# Fitting a nanobody to the SH2 domain of SH2D4A

An arginine of the kind SH2 domains typically use to hold phosphotyrosine marks this site on the target, the SH2 domain of human SH2 domain-containing protein 4A. Every structure and binding effect described here is computed rather than measured.

Target sequence: WFHGILTLKKANELLLSTGMPGSFLIRVSERIKGYALSYLSEDGCKHFLIDASADAYSFLGVDQLQHATLADLVEYHKEEPITSLGKELLLYPC

Starting nanobody: EVQLVESGGGVVQPGRSLRLSCAASGFTISSNLMHWVRQAPGKGLEWIGMIWSDGTTKYNPSLKSLVTISRDDSTNTLYLQMNSLRAEDTAIYYCARSPSGGVIDEEDDGENYWGKGTLVTVSS

Co-folded model of the target and the binder:
């Protein structure tokens, strides 16, 4: 599921080609020079930025749980939605 | 057209204070969740804090004593006040908006959720 440097447009192409909501990948965004998790929802693709500043990984934003590795972040969100109101589960590594 | 332009960066001595500005156009900052984020050289993105539409703020606990977020709705401008600057505060500082939910997305097609950043260098 880790892709290194990958554009948002290419990530969309890969996710949409799976046709399976719950498909995801992690990439490096060149514009922001950080990690992003790209996810296929029932309503289209989403791209969540990752905070990696404290020798830990979390989604970028308020009240985010920190994980020791990107793999731990992925494992946690196989059963826990990314957003409080969403249904974003990491089901299908792309 | 949505645009965010940060300014106020530059070289400052340790221990000094600096205020950054983020001029917004194409949307109203008081109707959005607005954030400050930074990226130090060779490091990942670090969330600094946010301001809700009602003016409530929340900060990264490790930075809470050093920073203050405010805005001026009449000029549609977001501010970051930084105090007691240290060499480790050297970074590119970005303002960003998010939809509801408090998780910051990368830009969507046709909309900029992020500014281009302003560089702050803390050096003696």
């Amino acid at each position: 599921w880790f892709h290194g440097i990958l554009t948002l447009k290419k990530a969309n192409e890969l996710l949409l080609s799976t046709g399976m909501p719950g498909s995801f990948l992690i990439r490096v965004s060149e514009r922001i020079k950080g990690y992003a998790l790209s996810y296929l929802s029932e309503d289209g693709c989403k791209h969540f930025l990752i905070d990696a500043s404290a020798d830990a990984y979390s989604f970028l934003g308020v009240d985010q749980l920190q994980h020791a590795t990107l793999a731990d972040l992925v494992e946690y969100h196989k059963e826990e939605p990314i957003t409080s109101l969403g249904k974003e589960l990491l089901l299908y590594p792309c | 057209e949505v645009q965010l332009v940060e300014s106020g960066g530059g070289v400052v001595q340790p221990g000094r204070s600096l205020r950054l500005s983020c001029a917004a156009s194409g949307f109203t900052i008081s109707s959005n969740l607005m954030h400050w984020v930074r990226q130090a050289p060779g490091k990942g993105l670090e969330w600094i804090g946010m301001i809700w539409s009602d003016g409530t703020t929340k900060y990264n606990p490790s930075l809470k004593s050093l920073v203050t977020i405010s805005r001026d709705d009449s000029t549609n401008t977001l501010y970051l006040q930084m105090n007691s600057l240290r060499a480790e505060d050297t970074a590119i500082y970005y303002c960003a908006r998010s939809p509801s939910g408090g998780v910051i997305d990368e830009e969507d097609d046709g909309e900029n959720y992020w500014g281009k950043g302003t560089l702050v260098t803390v050096s003696s």

Numbering runs sequentially along each chain, not by an antibody scheme. At the start, the nanobody's CDR3 loop pairs with the backbone of target H47, L49, L60 and V62, and its E106 forms a salt bridge with that arginine, R27. Each round alters the best design so far.

## Round 1

What does V103A/E107D do in CDR3?

Result: The rank is about unchanged, and the starting design stays. A103 still touches target F48. D107 rests against target R31 without the former salt bridge, and binder G102 loses its backbone hydrogen bond to target V62. The contacts do not explain why these losses are tolerated.

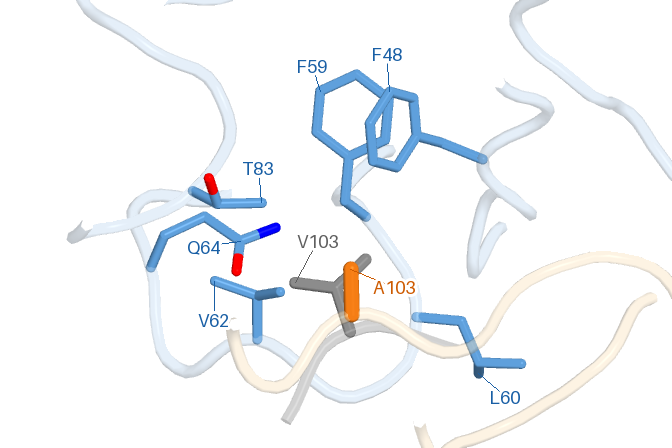
V103A near target F48, F59 and T83, with the old side chain gray, the new one orange and target residues blue. In every panel, a dashed line is a polar contact in that particular model; the text counts only contacts that most of the models share.

## Round 2

How does the CDR3 charge reversal D105R fare?

Result: Predicted affinity is much higher, and R105 is carried forward. The aspartate only grazed the target, whereas arginine lies against strand residues H47 and F48. Binder E106 also gains a salt bridge to target R31 and contact with I32. These gains apparently outweigh the nearby positive charge of target K46.

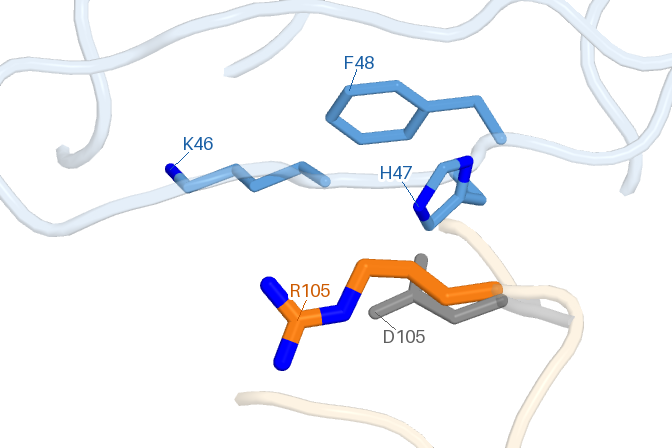
D105R beside target K46, H47 and F48.

## Round 3

What follows from W52Y/E106S, in CDR2 and CDR3?

Result: The pair ranks far lower. Serine keeps the backbone bond to target H47 but loses the salt bridges to R27 and R31 and the hydrogen bond to S29. Y52 hardly reaches target V62, which tryptophan covered. The missing carboxylate is a likely cause, though neither replacement is isolated.

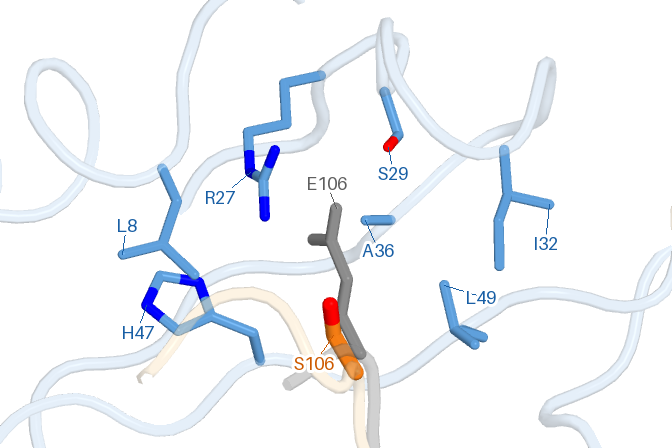
E106S with target R27, S29 and H47.

## Round 4

How does I104W, in the middle of CDR3, compare?

Result: It is predicted to destabilize the complex greatly. The backbone bonds to target L49 and L60 survive, and tryptophan reaches G61 as well as L60. However, framework V37, L45 and W47 lose contact with target L60, I32 and G61, respectively, suggesting that the ring crowds its neighbours away.

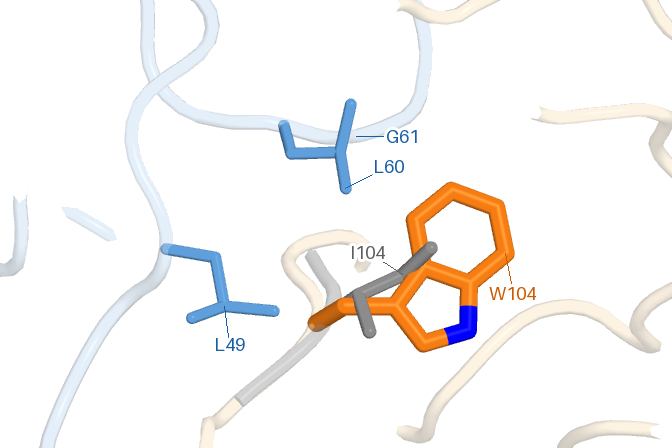
I104W beside target L49, L60 and G61.

## Round 5

What is the effect of E107Y in CDR3?

Result: The modelled interface improves, and Y107 is kept. Glutamate made only glancing contact, while tyrosine settles against target L8, on a helix, and R31, in a loop. A broad ring probably suits the leucine and the arginine's hydrocarbon stem.

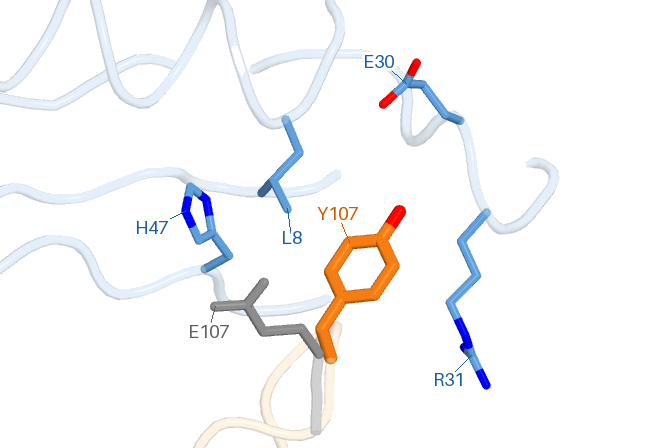
E107Y near target L8 and R31.

## Round 6

Where does W52Y/I104L, in CDR2 and CDR3, rank?

Result: It ranks higher, and both replacements are carried forward. L104 keeps isoleucine's contacts with target L60 and regains a backbone bond to L49. Framework Q39 gains a hydrogen bond to the backbone of target I32, while Y52 gives up most contact with target V62. Leucine may seat the loop better, but neither replacement can be credited alone.

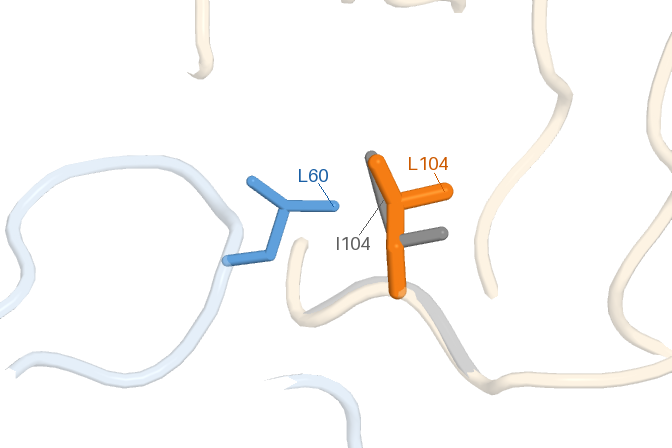
I104L beside target L60.

## Round 7

What does H35F do in CDR1?

Result: It scores far below the best design so far. Neither side chain steadily touches the target, so the effect is presumably indirect. Despite some gains elsewhere, binder V37 loses contact with target L60, and binder W47 loses its backbone hydrogen bond to target D51.

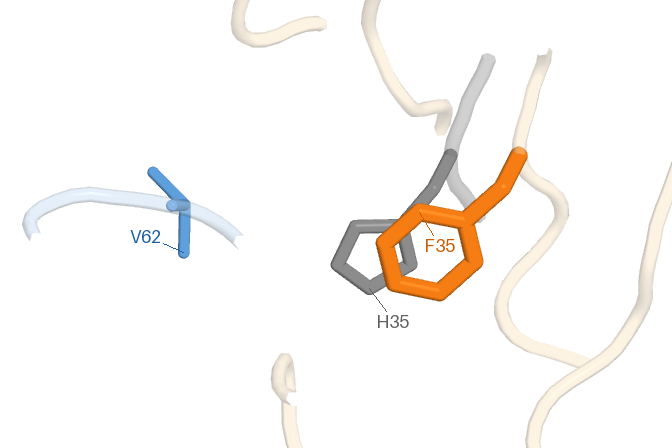
H35F shown with target V62.

## Round 8

How does Y107F, which removes a CDR3 hydroxyl, fare?

Result: Predicted affinity is about the same, and Y107 stays. Both rings lie against target L8 and R31, suggesting that the ring matters more than the hydroxyl.

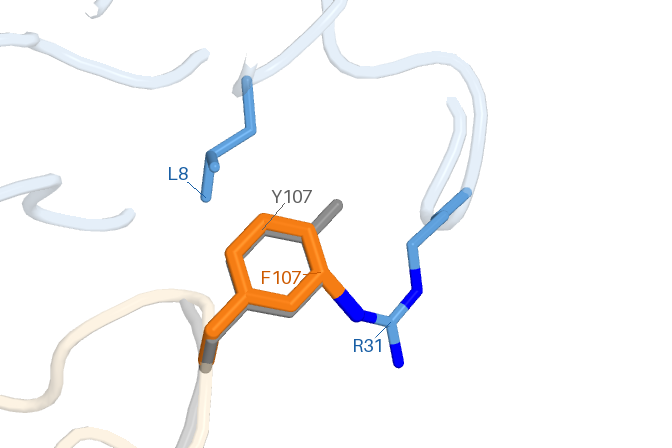
Y107F next to target L8 and R31.

## Round 9

What happens when G101R/G102L gives two CDR3 glycines side chains?

Result: The modelled interface deteriorates sharply. L102 keeps the backbone bond to target V62 and adds packing there. G101 only brushed that valine, while R101 brings positive charge near target K46. Repulsion or lost glycine flexibility could be responsible.

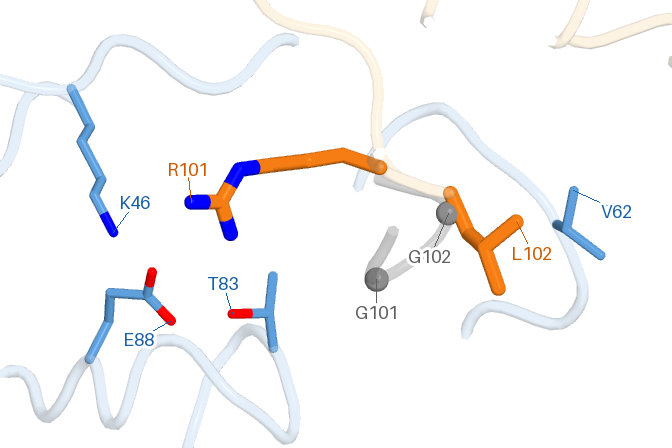
G101R/G102L with target K46, V62, T83 and E88.

## Round 10

How does Y52W/R105K, in CDR2 and CDR3, compare?

Result: Predicted affinity is lower. W52 recovers contact with target V62, but framework W47 loses target L60. Lysine still meets target H47 and F48, though no longer K46. Arginine may offer more than its charge, but the paired change leaves this uncertain.

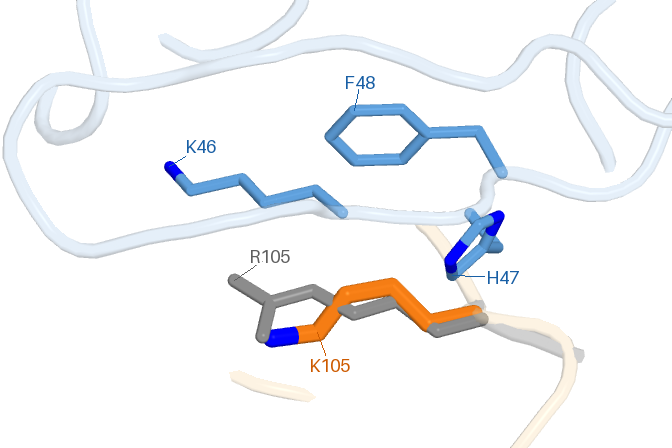
R105K alongside target K46, H47 and F48.

## Round 11

What comes of K58N in CDR2?

Result: The two designs score about level, and K58 stays. Asparagine keeps contact with target V62 and trades the salt bridge to D63 for a hydrogen bond, which seems an adequate substitute.

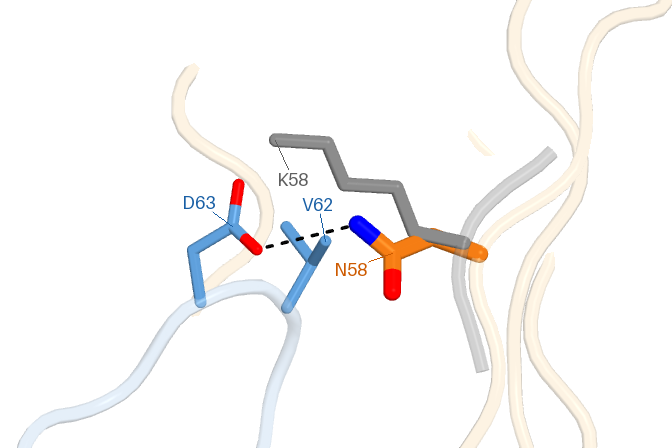
K58N near target V62 and D63.

## Round 12

Where does L104Y, in CDR3, rank?

Result: It ranks far lower. Leucine nestled against target L60, with backbone bonds to L49 and L60, but the tyrosine variant cannot be placed reliably, so its contacts are unknown. Crowding is plausible, given I104W.

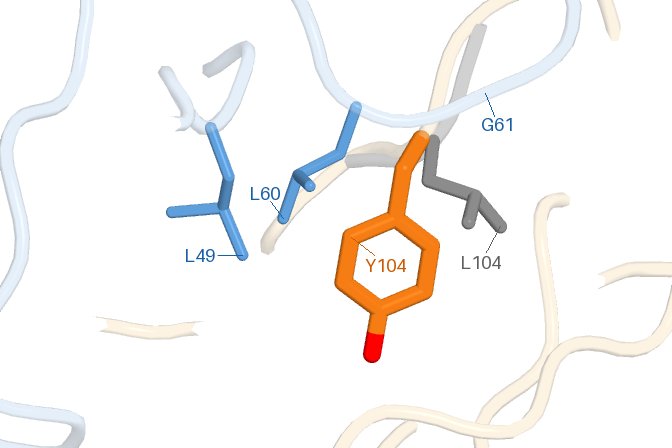
L104Y with target L49, L60 and G61.

## Round 13

What does E106V do in CDR3?

Result: Predicted affinity is much lower. Valine touches target L8 and L49 and keeps the backbone bond to H47, but the polar links to R27, S29 and R31 disappear. This single replacement supports the inference that the pocket needs glutamate's carboxylate.

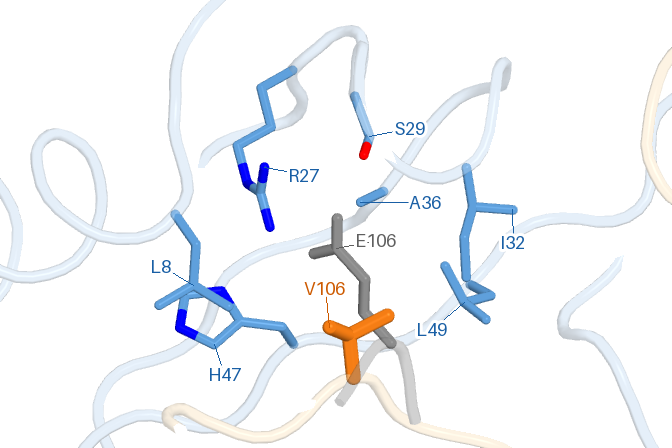
E106V among target L8, R27, S29 and L49.

## Round 14

How does R105I, which removes a CDR3 charge, fare?

Result: It scores below the best design so far. Isoleucine retains target H47 and F48 but loses K46, and binder Y107 no longer lies against target L8 and R31. Relief from like charges apparently does not repay the lost packing.

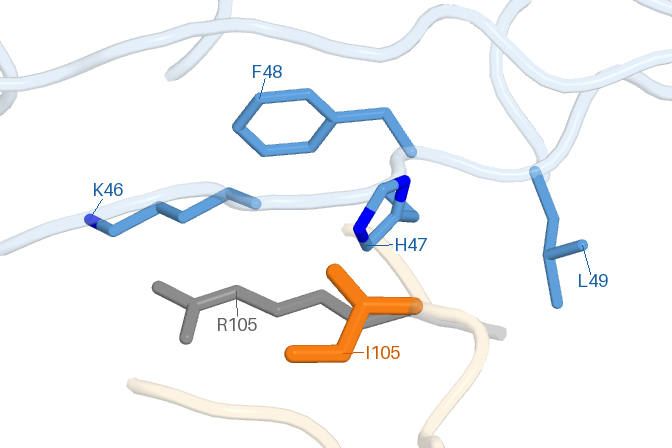
R105I beside target K46, H47 and F48.

## Round 15

What follows from R105M/E106D in CDR3?

Result: The pair is predicted to destabilize the complex. Methionine keeps target H47 and F48 without K46. Aspartate preserves the negative charge yet loses the bonds to target R27, S29 and R31, probably because it is shorter. Either replacement could contribute.

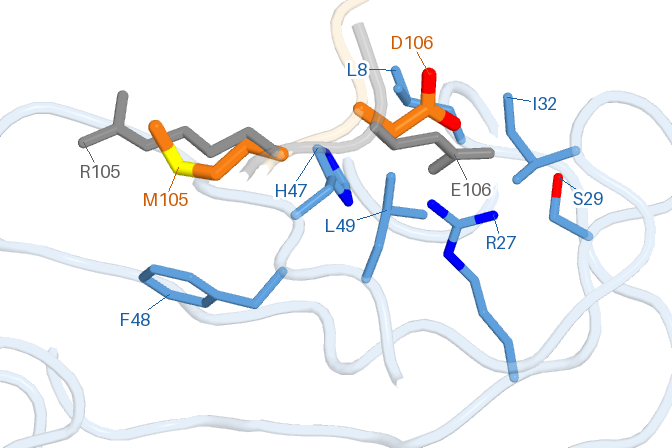
R105M/E106D with target R27, S29, H47 and F48.

## Round 16

What is the effect of V103S in CDR3?

Result: The modelled interface deteriorates greatly. Valine sat against target F48, F59 and T83, a patch that serine scarcely reaches. The nanobody shifts, and its K58 loses the salt bridge to target D63. Alanine was tolerated in an earlier, paired change, so polarity may matter more than size.

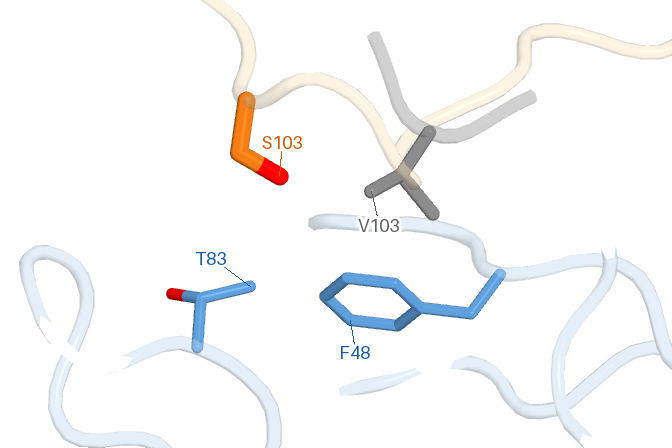
V103S near target F48 and T83, with the old binder laid onto the new pose.

## Round 17

How does S100P/E106W, both in CDR3, compare?

Result: It ranks lower. Proline makes fuller contact with target L85 than serine did. Tryptophan lies against target R31, I32 and L49 but gives up the bonds to R27 and S29. The added packing seems insufficient to replace them, although proline's own effect is unknown.

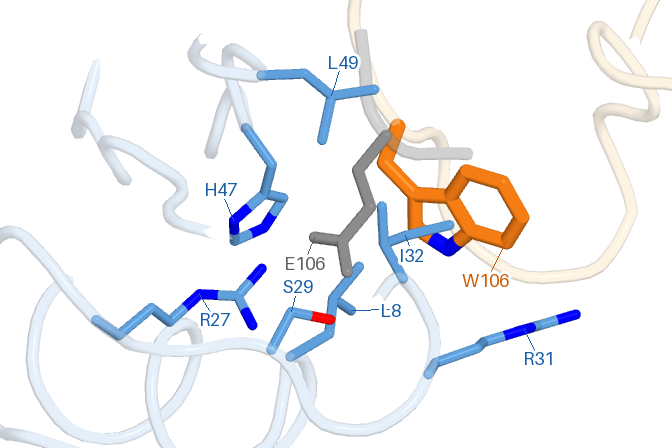
E106W among target R27, S29, R31 and I32.

## What this target wants

The best design overall comes from round 6. It carries W52Y/I104L/D105R/E107Y, and its predicted affinity is far higher than that of the start.

Final nanobody: EVQLVESGGGVVQPGRSLRLSCAASGFTISSNLMHWVRQAPGKGLEWIGMIYSDGTTKYNPSLKSLVTISRDDSTNTLYLQMNSLRAEDTAIYYCARSPSGGVLREYDDGENYWGKGTLVTVSS

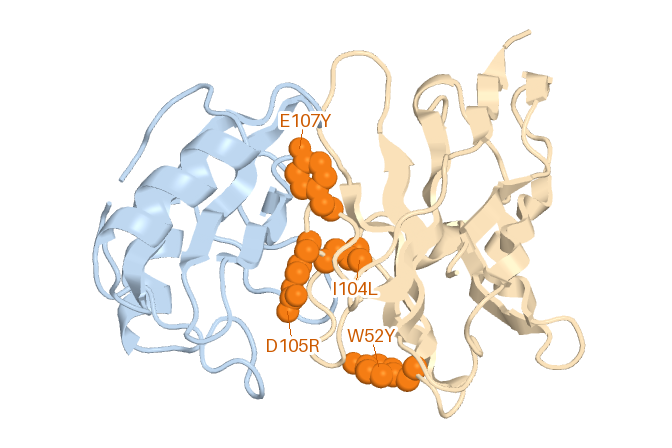
The final complex, with the target pale blue, the binder pale orange and side chains that differ from the start as orange spheres.

The predictions favor a CDR3 that pairs with the target's backbone and presents a specific run of side chains. Binder position 103 suits a small nonpolar residue facing target F48, and 104 suits leucine or isoleucine against target L60. Arginine does best at 105, along target K46, H47 and F48. Glutamate at 106 reaches target R27 and S29, and an aromatic ring at 107 covers target L8 and R31.

Around this loop, framework V37, L45, W47 and W114 enclose target L60, while binder position 58 accepts lysine or asparagine as a partner for target D63.

In the binder, the predictions disfavor serine at 103, large aromatics at 104, aspartate at 105, loss of glutamate at 106, phenylalanine at 35 and the G101R/G102L pair.